Minibinder design against a DinB family protein

The target was a DinB family protein from Acidobacteriota, or possibly one domain of it, and the binder was a helical protein of 65 residues. All structures and all effects on binding described here were predicted by computation, and none was measured.

Target sequence: MQFDSIADIYATADAVRKDTTEFADSITAEESAVLAEGETWTLQSVFEHMSLVDDQILWVVEKLVAKAEKAANGDALPPVAISSGFVATLNEFASSKLTAPDRVQPSGEVSIPDSVRRLEDSLLGLIALRESIEKTDLSQHHIPHPYLGNLTAPEWMVLRNGHEMRHVAQARAILGKIR

Starting binder sequence: MVDEEELEEFLEFYAESWKQVKKKYPGNPEKLKEFLEFLFDNLKDFFPDVDEEILYDALMEVVRR

The two are predicted to dock like this:
Amino acid sequence: MQFDSIADIYATADAVRKDTTEFADSITAEESAVLAEGETWTLQSVFEHMSLVDDQILWVVEKLVAKAEKAANGDALPPVAISSGFVATLNEFASSKLTAPDRVQPSGEVSIPDSVRRLEDSLLGLIALRESIEKTDLSQHHIPHPYLGNLTAPEWMVLRNGHEMRHVAQARAILGKIR
Amino acid sequence: MVDEEELEEFLEFYAESWKQVKKKYPGNPEKLKEFLEFLFDNLKDFFPDVDEEILYDALMEVVRR
């Protein structure tokens, strides 16, 4: 899949979040707390994890955009700063069986509606950055991801969309076990 | 013009990233060194007015956690 513009990244973010929110609305409070056989996370833990990662990525993108704006010199904007090998690297990472880092480990104590509110707030934060992101050369600044290496702001945003999609799929599978 | 609060935010993010890379690449000093160089380069980019020795010492404190 190609990401030819910032607009494509935001359109994907909106579509993914619409699916996330609609799915979350279908889950009952009783279902949200069930630990299904073979699972380490309840549904509410999966949604909480998604919200923690979204907040962390917003912080990363905010720092990258702020740095890029300070360095801006008014030159013509390059194509969106996503490396040619990034999709392949992201797919390799997505197939890995890795433990979530401590900072984004869910407590298990946050309800799905509360996690959805946090997800809504973080998306609003990303939307608030859109004008800056579209007008700024983001290609020269990176923050390292422990498995994916140096990533630009658009690469972090693509990662964010993929991460949410994967955990919604996980949550759907968990719900299938419960029902 | 050092924002000490912002520097600490980066160092806390890096502490978590370092724990993750150690779990991914146990016993692989070349990968660990490569990632540490990424972290140091990142600190230098975001804090260009801070002495590199100060940034390096701060990073090494985090890595030891």
């Amino acid at each position: 899949m190609q990401f030819d513009s910032i607009a494509d990244i935001y359109a994907t973010a909106d579509a993914v979040r619409k699916d996330t929110t609609e799915f979350a609305d279908s889950i009952t409070a009783e279902e949200s707390a069930v630990l299904a056989e073979g699972e380490t996370w309840t549904l509410q833990s999966v949604f909480e994890h998604m919200s923690l990662v979204d907040d962390q990525i917003l912080w990363v993108v905010e720092k990258l955009v702020a740095k890029a704006e300070k360095a801006a010199n008014g030159d013509a904007l390059p194509p969106v700063a996503i490396s040619s090998g990034f999709v392949a690297t992201l797919n390799e990472f997505a197939s890995s069986k890795l433990t979530a880092p401590d900072r984004v480990q869910p407590s298990g104590e946050v309800s799905i509606p509360d996690s959805v509110r946090r997800l809504e707030d973080s998306l609003l934060g990303l939307i608030a950055l859109r004008e800056s992101i579209e007008k700024t050369d983001l290609s020269q600044h990176h923050i390292p991801h422990p498995y994916l290496g140096n990533l630009t702001a658009p690469e972090w945003m693509v990662l964010r969309n993929g991460h949410e999609m994967r955990h919604v799929a996980q949550a759907r599978a968990i719900l299938g076990k419960i029902r | 013009m050092v924002d000490e609060e912002e520097l600490e935010e980066f160092l806390e993010f890096y502490a978590e990233s370092w724990k993750q890379v150690k779990k991914k690449y146990p016993g692989n000093p070349e990968k660990l060194k490569e990632f540490l160089e990424f972290l140091f380069d990142n600190l230098k980019d975001f804090f260009p007015d801070v002495d590199e020795e100060i940034l390096y010492d701060a990073l090494m404190e985090v890595v030891r956690r």

The site on the target comprised a helical face (Gln56, Trp59, Val60, Lys63, Leu64 and Lys67, with Trp156 nearby), a loop bearing Pro101, Asp102 and Arg103, and a proline-rich loop from Gln140 to Asn150. The starting binder engaged it with its first two helices.

1. Glu6→Leu + Phe35→Ala + Phe46→Leu gave a much lower predicted affinity than the starting design and was discarded. No reliable pose was obtained. Binder Glu6 had formed a salt bridge with target Lys63, Phe35 had covered target Pro144, His145 and Pro146, and Phe46 had lain against target Lys63, Leu64, Lys67 and Ile143. Removing a charge pair and two aromatic rings together probably left too little to anchor the binder.

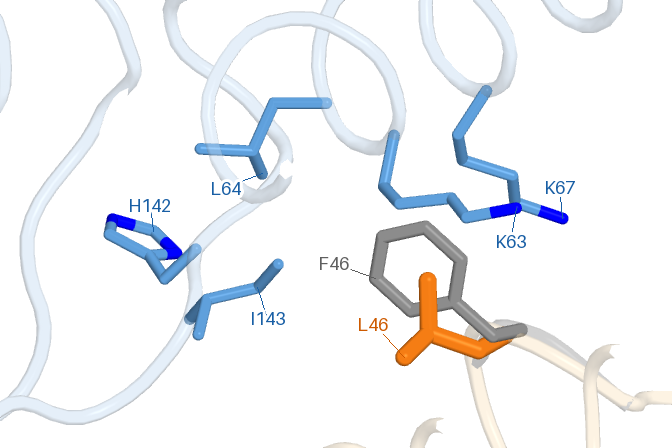
Phe46→Leu overlaid on the earlier pose near target Lys63, Leu64, Lys67 and Ile143, with the old side chain gray, the new one orange and target residues blue. In every panel, a dashed line is a polar contact in that particular model; the text follows the consensus of the predictions, so the two can differ.

2. Val21→Leu + Asp45→Ser left predicted affinity about the same, and the starting design was kept. The longer Leu21, in helix 1, rested on target Pro146, which valine had only grazed. In helix 2, Ser45 gave up the aspartate's bonds to target Lys67 and His141. Either these changes offset each other or neither mattered much.

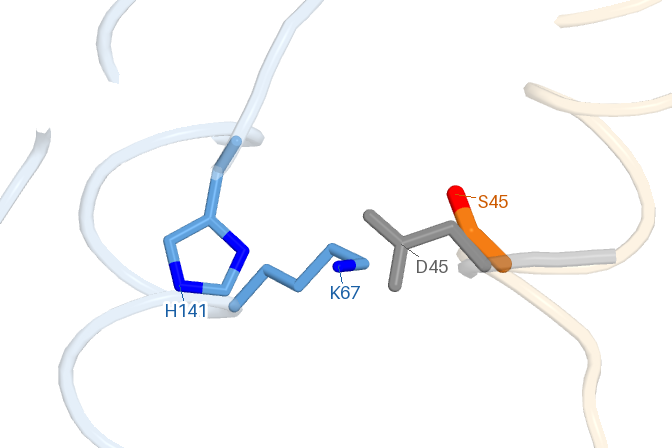
Asp45→Ser with target Lys67 and His141.

3. With Gln20→Asp + Lys24→Ala, both in helix 1, predicted affinity was higher, and this variant became the best design so far. Asp20 lost the glutamine's contacts with target Tyr147 but gained a salt bridge to target Arg103, which also formed hydrogen bonds with binder Ser17 and the backbone at position 13. Ala24 still met target Tyr147, so that contact did not require a long side chain. Better charge pairing near the arginine was a plausible cause, although the two mutations were not tested separately.

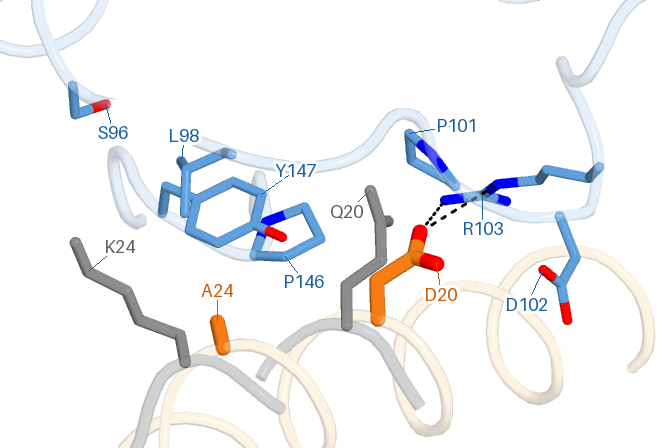
Gln20→Asp + Lys24→Ala with target Pro101, Asp102, Arg103, Pro146 and Tyr147.

4. Ser17→Trp + Asn42→Ser produced no clear change in predicted affinity and was not adopted. In helix 1, Trp17 traded the serine's hydrogen bond to target Arg103 for nonpolar contact with target Val60, Ile143 and Pro146, while neighbouring binder Phe13 lost Val60. In helix 2, Ser42 lacked the asparagine's hydrogen bond to the backbone of target His142. The added packing may have been balanced by these losses.

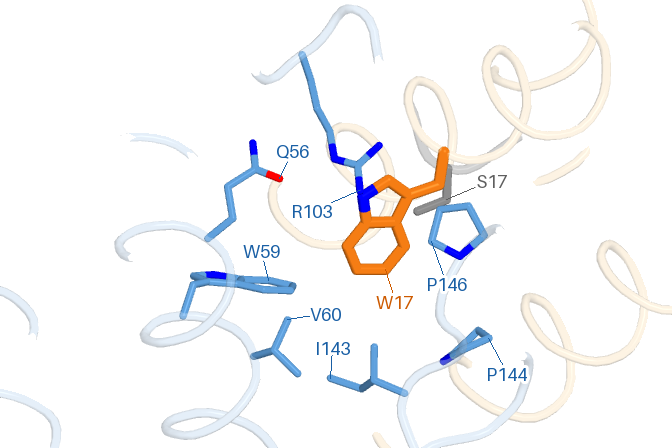
Ser17→Trp with target Val60, Arg103, Ile143 and Pro146.

5. Predicted affinity was lower for Ser17→Trp + Phe38→Leu + Tyr56→Arg, so the round 3 design stood. Trp17 lay against target Arg103, Ile143, Pro144, Pro146 and Trp156, but the hydrogen bonds from binder positions 13 and 17 to Arg103 were gone. Leu38, in helix 2, kept target Pro144 and lost Gly149 and Asn150. Binder position 56, in helix 3, had no lasting target contact with either residue, so any effect there was presumably indirect.

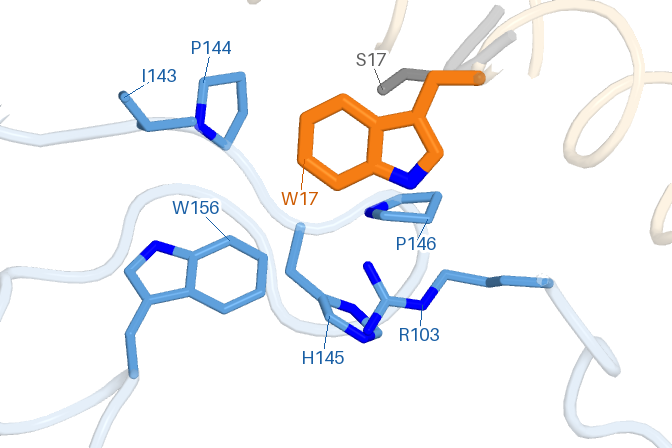
Ser17→Trp with target Arg103, Ile143, Pro144, Pro146 and Trp156.

6. Phe13→Leu + Tyr25→Phe + Leu39→Ala raised predicted affinity, and all three were carried forward. The smaller Leu13 retained target Trp59 but released Val60 and Arg103, while binder Phe10 now reached target Ile143. Phe25, in the loop after helix 1, settled against target Tyr147, and Ala39 largely withdrew from target Pro144. Binder Asp20 lost its salt bridge. The contacts did not readily explain the gain, though smaller side chains may have let the helices seat more comfortably.

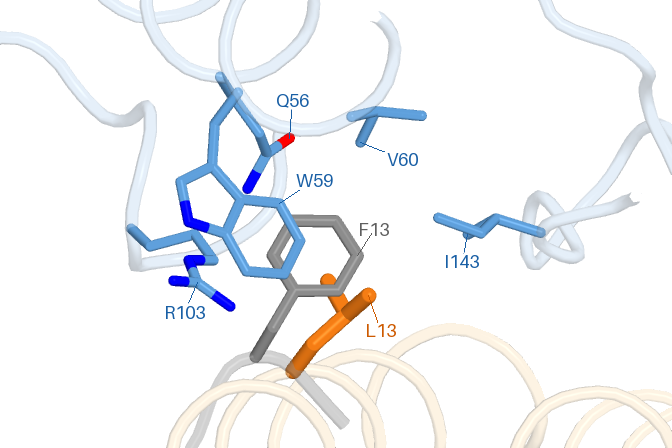
Phe13→Leu with target Trp59, Val60, Arg103 and Ile143.

7. For Phe38→Leu + Asn42→Ser + Ile54→Glu, predicted affinity was essentially unchanged, and the round 6 design remained in place. This time Leu38 preserved the phenylalanine's contacts with target Pro144, Gly149 and Asn150, suggesting that an aliphatic side chain could serve there. Ser42 again lost the hydrogen bond to target His142 without an evident net cost. Binder position 54, in helix 3, stayed clear of the target.

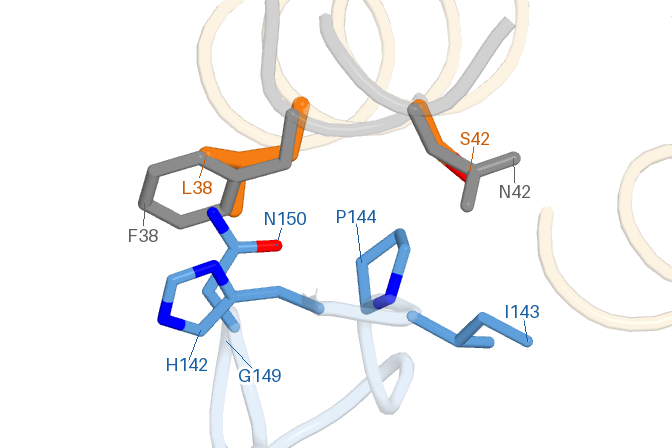
Phe38→Leu + Asn42→Ser with target His142, Pro144, Gly149 and Asn150.

8. Val2→Tyr + Ser17→Trp + Asp57→Asn yielded a higher predicted affinity and became the best design so far. Whereas Ser17 had only brushed target Pro146, Trp17 contacted Gln56, Ile143, Pro146 and Trp156 of the target. Binder Glu16 gained a salt bridge to target Arg103, and Asp20 bonded to the backbone of target Asp102. Binder positions 2 and 57 made no persistent target contact, leaving the tryptophan the likeliest, but unproven, contributor. Tryptophan had brought no net gain in rounds 4 and 5, beside Phe13, so the smaller Leu13 may have made room for it.

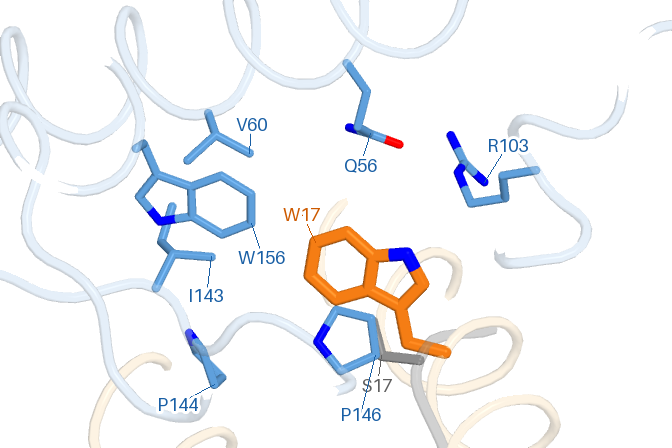
Ser17→Trp with target Gln56, Ile143, Pro146 and Trp156.

9. Glu9→Tyr + Leu13→Glu + Phe38→Tyr sharply lowered predicted affinity and was rejected. The binder shifted on the target. Tyr9 lost the glutamate's salt bridge to target Lys63 and spread across target Gln56, Trp59, Val60, Arg103 and Ile143. Glu13 left target Trp59 and paired with Arg103, and Tyr38 left target Pro144 while bonding to the backbone of Asn150. Binder Phe10 also lost Trp59 and Lys63. Placing a charge in the nonpolar middle of the interface may have driven a rearrangement that the new contacts could not repay.

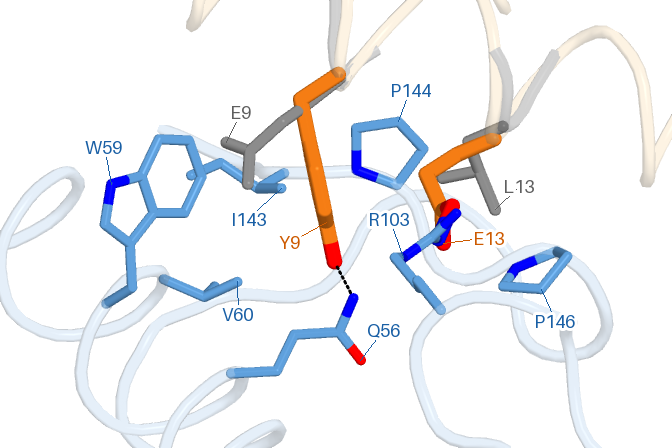
Glu9→Tyr + Leu13→Glu near target Gln56, Trp59, Arg103 and Ile143, with the old binder overlaid on the new pose.

10. After Phe25→Tyr + Phe35→Met + Phe46→Arg, predicted affinity was far lower, and the round 8 design was retained. No dependable pose emerged. Tyr25 restored a residue that earlier designs had tolerated, so the helix 2 mutations were more suspect. Met35 removed the flat ring from target Pro144 and Pro146, and Arg46 would have brought a positive charge between target Lys63 and Lys67, where phenylalanine had suited their aliphatic stems.

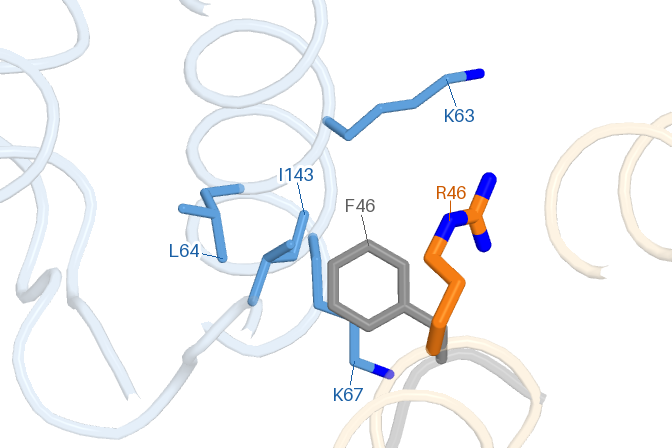
Phe46→Arg overlaid on the earlier pose, with target Lys63, Leu64, Lys67 and Ile143.

11. Ala24→Arg + Phe35→Pro caused a large fall in predicted affinity and was dropped. The complex could not be modelled with confidence. Proline removed the binder's aromatic contact with target Pro144 and Pro146 and, lacking a backbone amide hydrogen, probably disturbed helix 2. Arg24 might have crowded target Tyr147, although the starting design had accommodated lysine there.

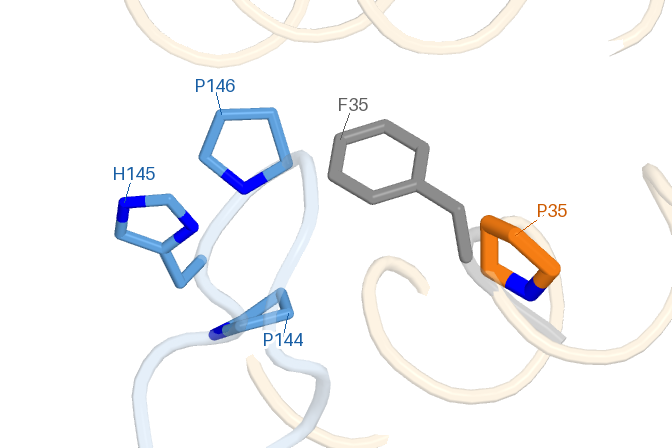
Phe35→Pro overlaid on the earlier pose, with target Pro144, His145 and Pro146.

12. Predicted affinity was much lower with Lys23→Leu + Asn42→Asp, and neither was kept. In helix 1, Leu23 abolished the lysine's salt bridge to target Asp102, and binder Glu16 and Asp20 lost their bonds to the same loop. Asp42 still touched target His142 but no longer bonded to its backbone. Since Ser42 had lost that bond with little net effect, the new negative charge or the missing lysine seemed the more likely cause.

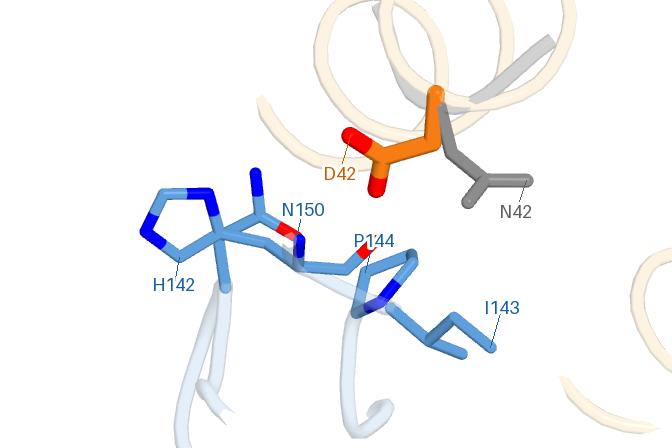
Asn42→Asp with target His142, Ile143 and Pro144.

13. Glu16→Trp + Lys31→Tyr + Phe46→Ile was set aside because its predicted affinity was markedly lower. Trp16 lay on target Asp102 and Arg103 without the former salt bridge. Tyr31, in helix 2, kept the hydrogen bond to the backbone of target Tyr147 and added one to Pro146. Ile46 retained target Lys67 but lost Lys63 and Leu64, suggesting that a shorter, branched side chain covered this patch poorly.

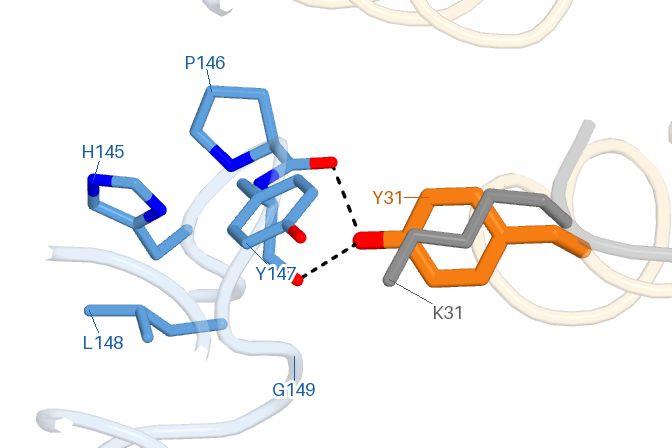
Lys31→Tyr with target His145, Pro146 and Tyr147.

14. Trp17→Tyr + Phe38→Leu + Asn42→Ala lowered predicted affinity, leaving the round 8 design ahead. Tyr17 kept target Pro146 and Trp156 and picked up Arg103, but no longer reached Gln56 or Ile143. Leu38 maintained the existing contacts, and Ala42 lost the hydrogen bond to target His142. Similar changes at binder positions 38 and 42 had been neutral in round 7, which pointed tentatively to the smaller ring at position 17.

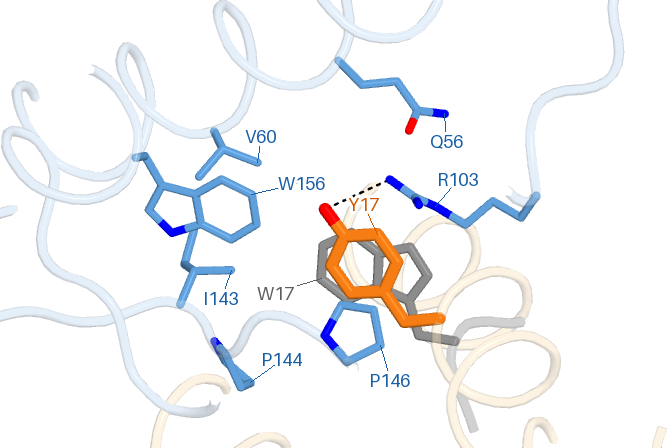
Trp17→Tyr with target Gln56, Arg103, Ile143, Pro146 and Trp156.

15. Phe35→Trp + Ala39→Leu + Asp45→Tyr, all in helix 2, led to a far lower predicted affinity and was not carried forward. Trp35 extended its contacts to target His145, Tyr147 and Gly149, Leu39 scarcely met target Pro144, and Tyr45 kept hydrogen bonds to target Lys67 and His141. These contacts did not account for the decline. The added bulk may have displaced helix 1, since binder Phe10 lost target Ile143 and Tyr14 lost target Pro144.

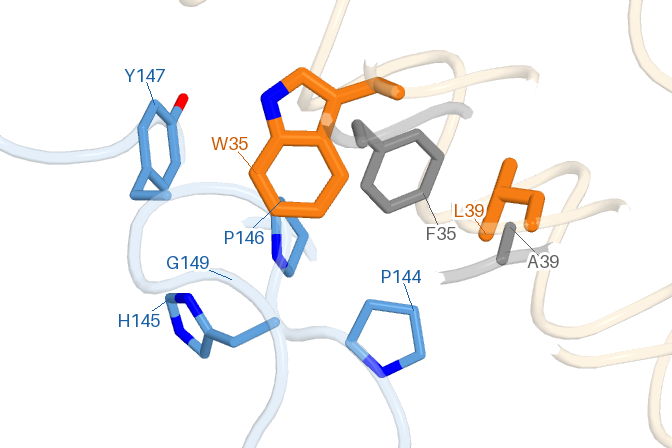
Phe35→Trp + Ala39→Leu with target Pro144, His145, Pro146, Tyr147 and Gly149.

16. Glu8→Gln + Glu16→Ser + Glu37→Arg made little difference to predicted affinity and was not adopted. Ser16 still touched target Arg103 but could not form the salt bridge, while binder Asp45 regained one with target Lys67. Binder positions 8 and 37 had no sustained target contact. The Glu16 charge pair therefore appeared dispensable, and its loss was unlikely to explain rounds 12 to 15 by itself.

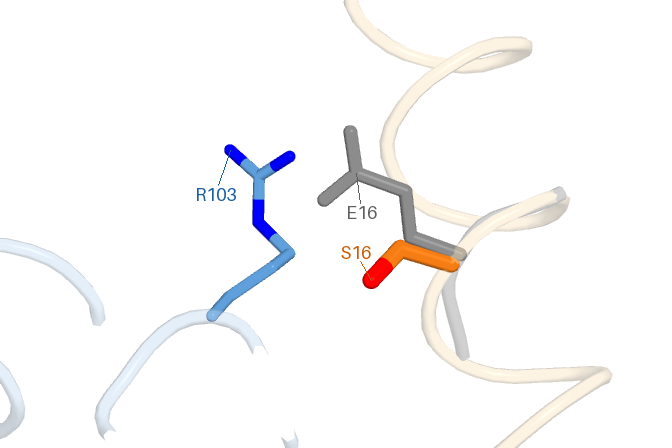
Glu16→Ser with target Arg103.

The best design overall was that of round 8, which carried Val2→Tyr + Phe13→Leu + Ser17→Trp + Gln20→Asp + Lys24→Ala + Tyr25→Phe + Leu39→Ala + Asp57→Asn. Its predicted affinity was much higher than that of the starting design, and its interface was modelled with confidence.

Final binder sequence: MYDEEELEEFLELYAEWWKDVKKAFPGNPEKLKEFLEFAFDNLKDFFPDVDEEILYNALMEVVRR

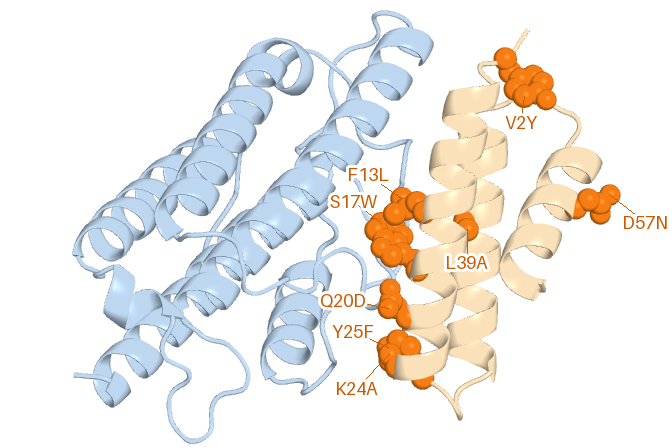
The final complex, with the target pale blue, the binder pale orange and side chains that differ from the start shown as orange spheres.

Because mutations were always combined, the preferences at single positions remained inferences. The predictions favored a nonpolar centre on binder helix 1, with Phe10 and Leu13 against target Trp59, and Trp17 reaching target Ile143, Pro146 and Trp156. They also favored Ala24 and Phe25 against target Tyr147, and a small residue at binder position 39. On helix 2, Phe35 suited the target prolines and Phe46 the patch of Lys63, Leu64 and Lys67; every variant that replaced either had a much lower predicted affinity.

Around this centre, the predictions favored binder Glu6 and Glu9 beside target Lys63, and binder Asp20 and Lys23 at the target loop holding Asp102 and Arg103. Binder positions 16, 42 and 45 appeared to accept serine, and position 38 could accept leucine. The changes to avoid were a charge at binder position 13 or 46, aspartate at 42, proline within helix 2 and added bulk along its binding face, since additional contacts alone did not ensure a higher predicted affinity.